Researcher: The target is a FliL family protein associated with the flagellar basal body of Kosakonia: MEISKLKNQVTHINSGKPSAAPVVEATPVYMDLDTFTVSLKPDAHDSDRILYIGLTFKVASAEAKIALEKHLPEIRSHLLVLFSQQTAAELTGDQAKALLAAKTKDAVNASLPGQHKPMVTNVLFNAFILR

The starting binder is an antibody Fv: VH: EVQLVQSGAEVKKPGESLKISCKGSGYTFTKFNIGWVRQMPGKGLEWMGFIVPEVSITNYAPSFQGQVTISADKSISTAYLQWSSLKASDTAMYYCARLRSTGPARGLDSWGQGTLVTVSS VL: DIQMTQSPSSLSASVGDRVTITCRASQSVANNLAWYQQKPGKAPKLLIYAASNLRSGVPSRFSGSGSGTDFTLTISSLQPEDFATYYCQQYGELPYTFGQGTKVEIK

Modelled complex:
Amino acid sequence: MEISKLKNQVTHINSGKPSAAPVVEATPVYMDLDTFTVSLKPDAHDSDRILYIGLTFKVASAEAKIALEKHLPEIRSHLLVLFSQQTAAELTGDQAKALLAAKTKDAVNASLPGQHKPMVTNVLFNAFILR
Amino acid sequence: EVQLVQSGAEVKKPGESLKISCKGSGYTFTKFNIGWVRQMPGKGLEWMGFIVPEVSITNYAPSFQGQVTISADKSISTAYLQWSSLKASDTAMYYCARLRSTGPARGLDSWGQGTLVTVSS
Amino acid sequence: DIQMTQSPSSLSASVGDRVTITCRASQSVANNLAWYQQKPGKAPKLLIYAASNLRSGVPSRFSGSGSGTDFTLTISSLQPEDFATYYCQQYGELPYTFGQGTKVEIK
Repeated sequence: MEISKLKNQVTHINSGKPSAAPVVEATPVYMDLDTFTVSLKPDAHDSDRILYIGLTFKVASAEAKIALEKHLPEIRSHLLVLFSQQTAAELTGDQAKALLAAKTKDAVNASLPGQHKPMVTNVLFNAFILR
Repeated sequence: EVQLVQSGAEVKKPGESLKISCKGSGYTFTKFNIGWVRQMPGKGLEWMGFIVPEVSITNYAPSFQGQVTISADKSISTAYLQWSSLKASDTAMYYCARLRSTGPARGLDSWGQGTLVTVSS
Repeated sequence: DIQMTQSPSSLSASVGDRVTITCRASQSVANNLAWYQQKPGKAPKLLIYAASNLRSGVPSRFSGSGSGTDFTLTISSLQPEDFATYYCQQYGELPYTFGQGTKVEIK
């Protein structure tokens, strides 16, 4: 009886949705950036194209968010350069957003002096418009 | 006080054109985006798209792409929604609403009073 | 497109009740979620943005929680003026999308 009750209790706990067990991962921390409006690099047959981007970062911690906010002007400057180096052809492929998200994450994490761990763990586009 | 004032109700026939307006006041118009939301009679809210007035960039939800035109005249702080050929299925309430383009995103923080468009044969 | 599913579609409650409305996104929207209240014949009104931030002027009985895909609007003590339809909206990815709405009726 005692073993049966314990087994049922364990089975019940294990069969619950993720919210029934303790959440192992830390509570997510998010940071929105002001939007970017950027003229793209021309190519042989395509010029005067504009990219409009809204970014949401998933950040490693509240401390990481504070550090990112402190260095925001430098981060924006680096991202403007990254975005302005893109061409419309590069951004129309099926994987273009995923590739740019990865480049954006790497550029932000590389911009912070003295940091050993990535402060941005994911990049989301809350707006992505190529005109 | 932030206000979005929309043009008045419209009664139209299928095939007619229409342009409705949304005038912003009490804030710097070009620092915000203007979104459009449809509400069909007795139904929920549907996102149609928005405009970035500063640079005249538009984006449409897929079901509205090619069906309507969103535009703005920043010199008079006004956004527009227009149809080249109305259908009976365009009968709805149409709201404009403002989005932040700077700082943390805050949803649709100010709404127009709505423009009722009735399209009937 | 990200689907937003609200639960329940409607509910009936008494003044003073605690009311909970849920909203589920078909994929993560981070905390880019807003809640709106719409009374009959009126434009929607923003209550909560960024999942949990109460807009200035909104009564403190309203609160929001959640992140990623699962979100909750709570009214801690329902008042007669809270009779309305409530909508969630994600703005984490274009096109932005609304939930289908939850009608709250006061008994």

How does it sit?

Modeller: Every structure and outcome here comes from computation, with no affinity measured. Numbering is sequential along each chain; H: and L: mark the binder's heavy and light chains, and target residues have no prefix.

The Fv lies across the target's strands. H:F50, H:I57, H:N59 and L:L94 surround I129, while H:N33 and H:V52 meet Y52. The CDR-H3 backbone hydrogen-bonds to D32, D34 and T35, and CDR-L1 rests against Y30.

Researcher: L:E93 only grazes F125 and N126. What does L:E93Q do?

Modeller: The modelled interface deteriorates sharply, leaving no reliable pose. Such light contacts don't explain the loss.

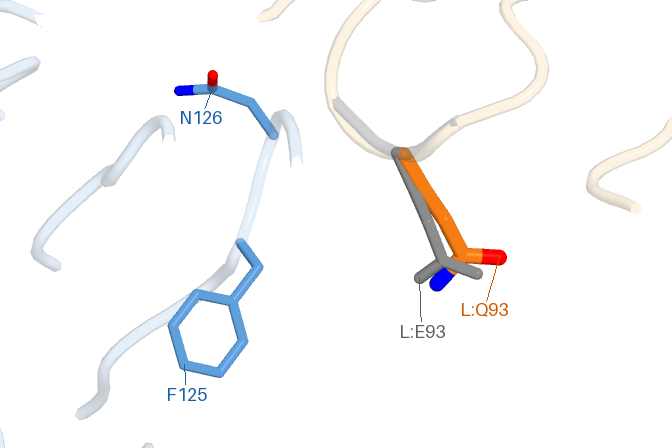
L:E93Q overlaid on the incumbent's pose near F125 and N126, with the old side chain gray, the new orange and target residues blue. In every panel, a dashed line is a polar contact in that particular model; the text counts only contacts that most of the models share.

Researcher: L:N32 hydrogen-bonds to T56, and L:Y96 to the N126 backbone. What about L:N32Y with L:Y96K?

Modeller: There is a large deterioration, and the binder cannot be placed with confidence. Both bonds may be lost, but the replacements' effects can't be separated.

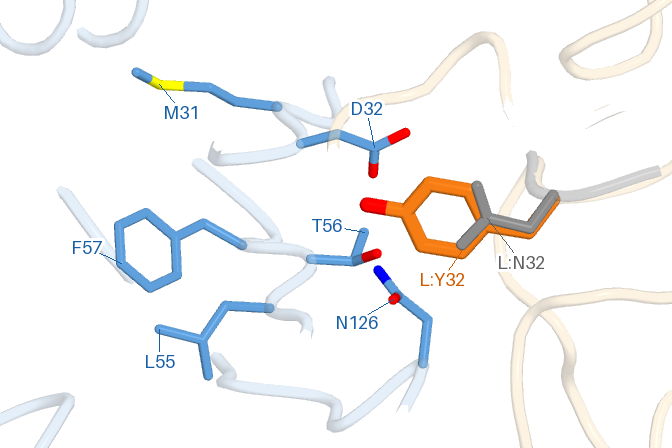
L:N32Y overlaid on the incumbent's pose near D32, T56 and N126.

Researcher: H:F50 lies against I129, L:L94 against A127 and I129, and the H:A105 backbone bonds to D32. How do H:F50Q, H:A105S and L:L94G fare together?

Modeller: This design deteriorates severely, with no dependable pose. Stripping hydrophobic cover from I129 is a plausible cause.

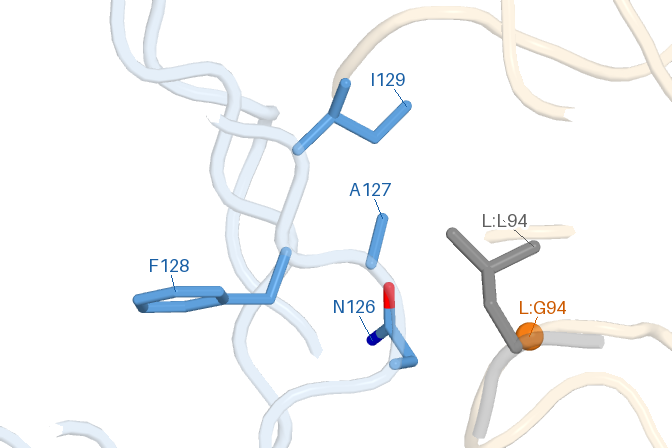
L:L94G overlaid on the incumbent's pose near A127 and I129.

Researcher: And H:V52I, L:Y91N and L:L94P? The valine contacts Y52, the tyrosine brushes N126, and the leucine covers A127 and I129.

Modeller: The modelled interface deteriorates greatly, and placement is uncertain. Proline might distort CDR-L3, though either accompanying replacement could contribute.

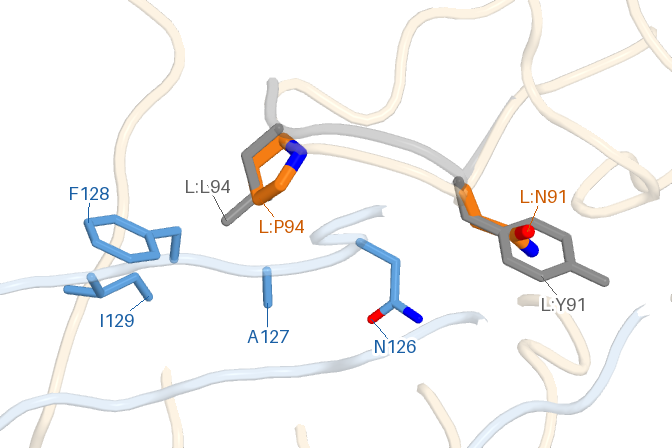
L:L94P and L:Y91N overlaid on the incumbent's pose near N126, A127 and I129.

Researcher: What if L:E93K reverses the charge of the glutamate skimming F125 and N126?

Modeller: A steep deterioration follows, without a credible pose. Glutamine and lysine both remove the negative charge, so that charge may matter despite the sparse contacts.

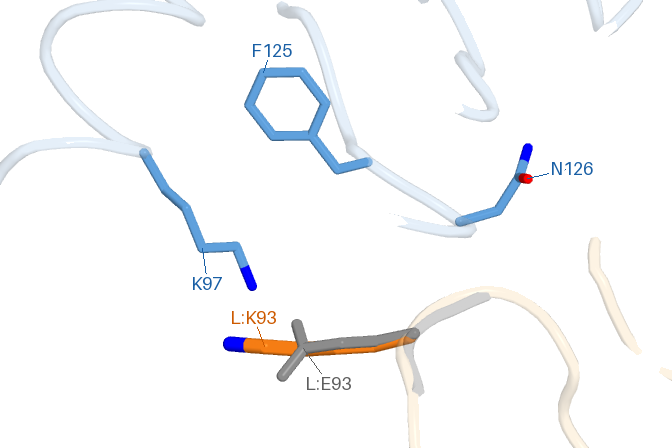
L:E93K overlaid on the incumbent's pose near K97, F125 and N126.

Researcher: H:I57 sits against I129 and R131, while L:G92 just reaches F125 and N126. What comes of H:I57Y with L:G92Q?

Modeller: The prediction deteriorates heavily and offers no trustworthy pose. Both replacements add bulk, so either may crowd the interface.

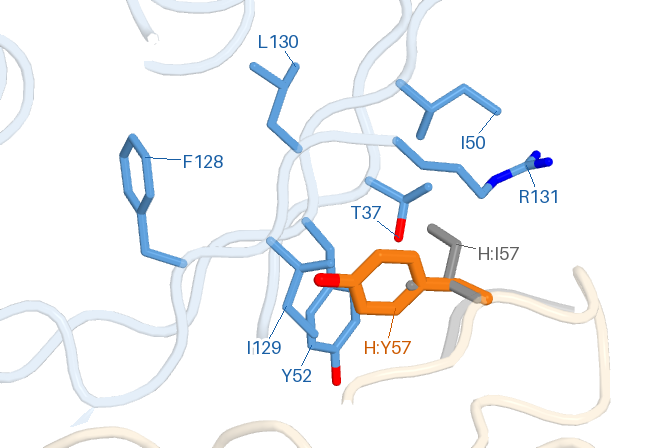
H:I57Y overlaid on the incumbent's pose near Y52, I129 and R131.

Researcher: Consider H:A105K, L:N31S and L:N32L. The old residues supply a backbone bond to D32, packing against Y30 and a bond to T56, respectively.

Modeller: The modelled interface deteriorates, so the starting design remains the incumbent. L:L32 nestles against T56 and N126, and H:R106 gains a bond to N126, but H:K105 has no lasting contact and L:S31 scarcely meets Y30. The losses apparently outweigh the gains.

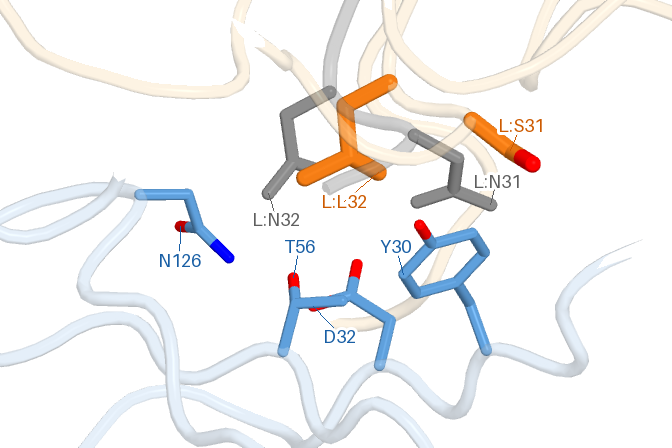
L:N32L and L:N31S with Y30, D32, T56 and N126.

Researcher: What about H:P104G, L:N31H and L:N32S? The proline brushes D32, and the asparagines meet Y30 and T56 as before.

Modeller: The modelled interface improves, making this the incumbent. L:H31 lies against Y30 and D32 and hydrogen-bonds to D32. H:G104 has no stable contact, L:S32 only grazes T56, and H:A105 loses its D32 bond. Histidine's broader contact may compensate, although its contribution isn't isolated.

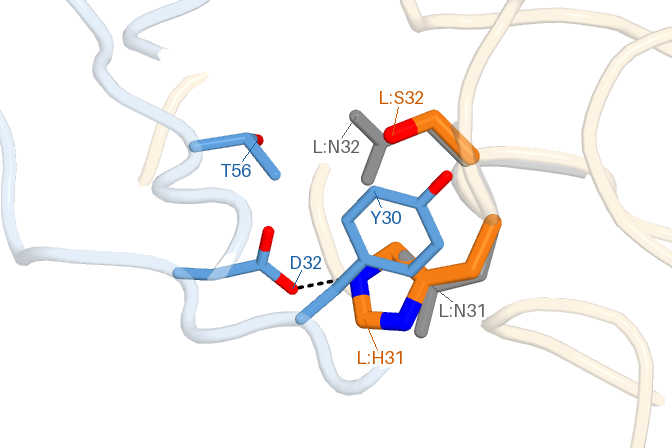
L:N31H and L:N32S near Y30, D32 and T56, with the old binder overlaid on the new pose.

Researcher: H:S56 hardly reaches R131. Does H:S56G matter?

Modeller: The prediction is essentially unchanged, and the incumbent keeps serine. Glycine touches R131 just as lightly, suggesting this side chain contributes little.

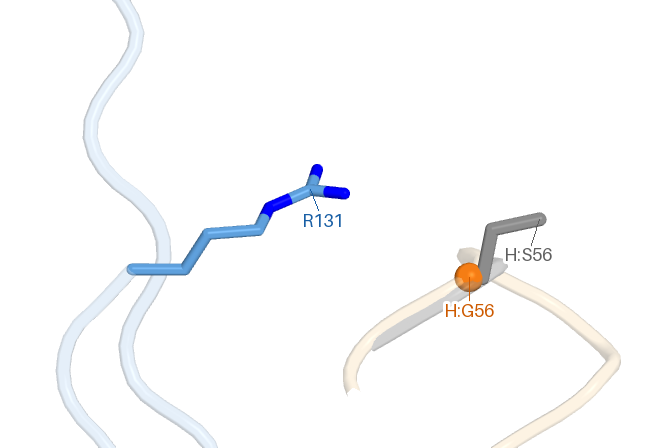
H:S56G beside R131.

Researcher: H:S101 hydrogen-bonds to T35 through its backbone. What happens with H:S101N?

Modeller: This replacement improves the modelled interface and is carried forward. Asparagine makes only glancing contact with D34, T35 and Y52, so the contacts don't account for the gain.

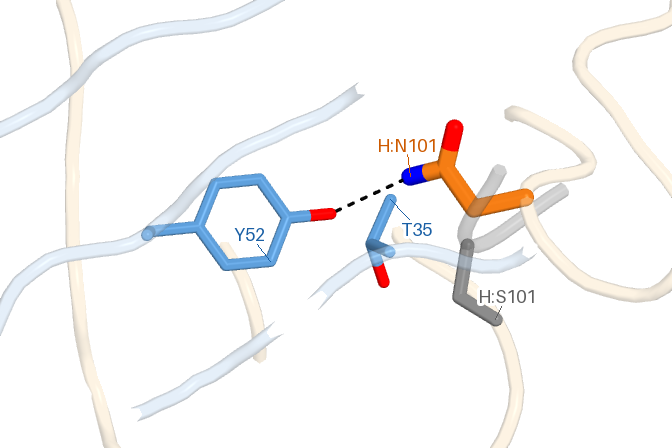
H:S101N beside T35 and Y52.

Researcher: H:A105 now skims D32, as L:S32 does T56. And if we combine H:A105G and L:S32L?

Modeller: The modelled interface improves, and both enter the incumbent. L:L32 rests against N126, while H:G105 has no persistent contact and H:F50 loses packing with Y52. Leucine's added surface or a more flexible CDR-H3 may help. The same leucine appears in a design that deteriorates, so the accompanying residues probably matter.

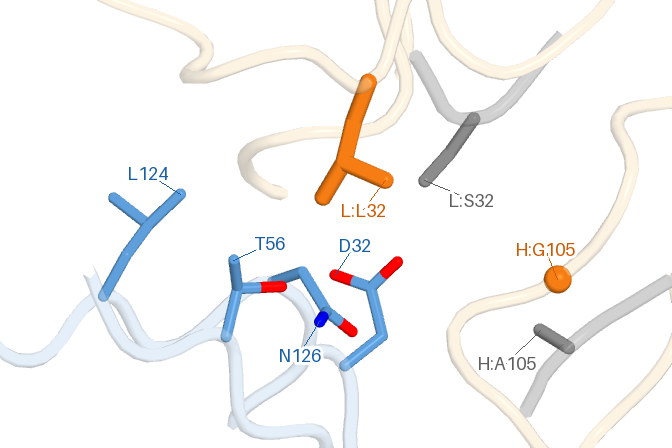
L:S32L and H:A105G with D32, T56, L124 and N126.

Researcher: In this incumbent, the H:N101 backbone bonds to T35. What does H:N101D give?

Modeller: A large deterioration. The pose shifts, H:D101 lies against K103, and H:G103 loses its backbone bond to D34. The new negative charge may be repelled by D34 and drawn toward K103.

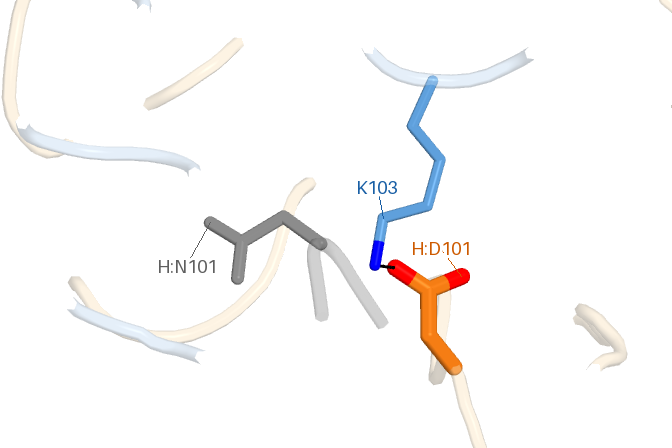
H:N101D near K103, with the old binder overlaid on the new pose.

Researcher: H:T58 lightly touches I129, and L:L32 leans on N126. How about H:T58D with L:L32Y?

Modeller: The modelled interface deteriorates sharply despite new contacts. H:D58 forms a salt bridge and backbone bond with R131; L:Y32 bonds to D32 and T56 and lies against T56 and N126. H:I57 gains packing with Y52, and H:G103 trades its D34 bond for one to L33. However, L:H31 loses its bond and packing with D32. Tyrosine may displace that histidine, though H:D58 could also be costly.

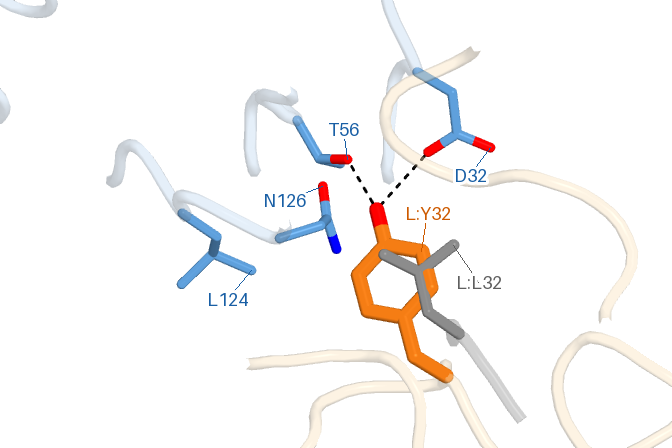
L:L32Y with D32, T56, L124 and N126.

Researcher: H:N33 bonds to Y52, H:G104 now brushes D32 and L33, and L:H31 engages Y30 and D32. What follows from H:N33D, H:G104P and L:H31N?

Modeller: The prediction deteriorates drastically, with no convincing pose. Undoing two retained replacements may hurt, as may placing a charge beside Y52.

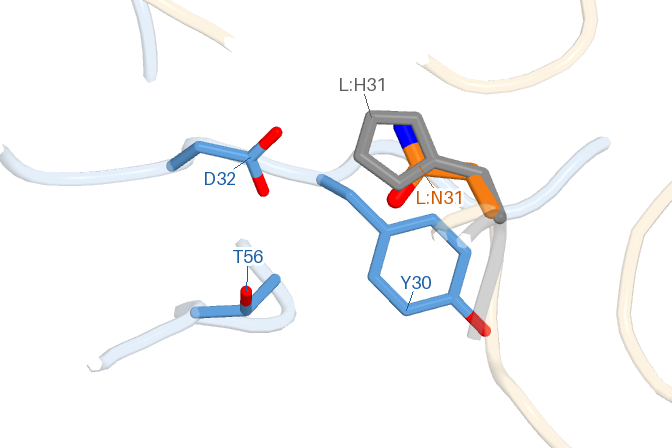
L:H31N with Y30, D32 and T56.

Researcher: Which design is best overall?

Modeller: The incumbent carrying H:S101N, H:P104G, H:A105G, L:N31H and L:N32L. Its modelled interface is confidently placed and improves greatly on the start. Its sequence is: VH: EVQLVQSGAEVKKPGESLKISCKGSGYTFTKFNIGWVRQMPGKGLEWMGFIVPEVSITNYAPSFQGQVTISADKSISTAYLQWSSLKASDTAMYYCARLRNTGGGRGLDSWGQGTLVTVSS VL: DIQMTQSPSSLSASVGDRVTITCRASQSVAHLLAWYQQKPGKAPKLLIYAASNLRSGVPSRFSGSGSGTDFTLTISSLQPEDFATYYCQQYGELPYTFGQGTKVEIK

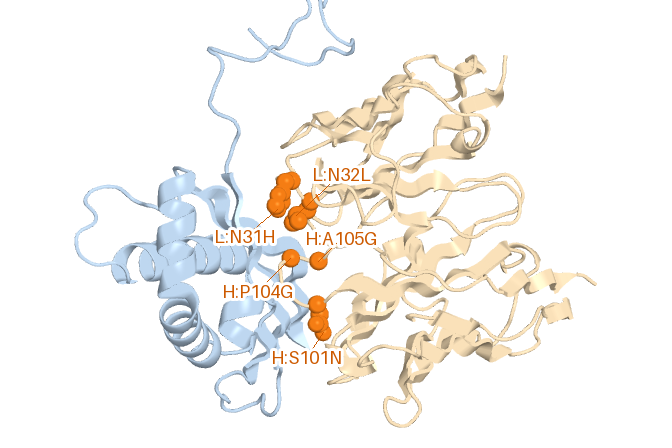
The final complex, with the target pale blue, the binder pale orange and side chains that differ from the start as orange spheres.

Researcher: What does this target want from a binder?

Modeller: The predictions favor hydrophobic cover over I129 from H:F50, H:I57 and L:L94, with valines at H:52 and H:55 against Y52 and T37. They retain hydrogen bonds from the H:N33 amide to Y52 and from L:Y96 to the N126 backbone. In combination, they favor histidine at L:31 spanning Y30 and D32, leucine at L:32 against N126, and glycines at H:104 and H:105 in a loop whose backbone bonds to D34 and T35.

Single replacements argue for neutral asparagine over aspartate at H:101, and for keeping glutamate at L:93. Less certainly, because the replacements come grouped, the predictions disfavor tyrosine at L:32, glycine or proline at L:94, and extra bulk at H:57 or L:92.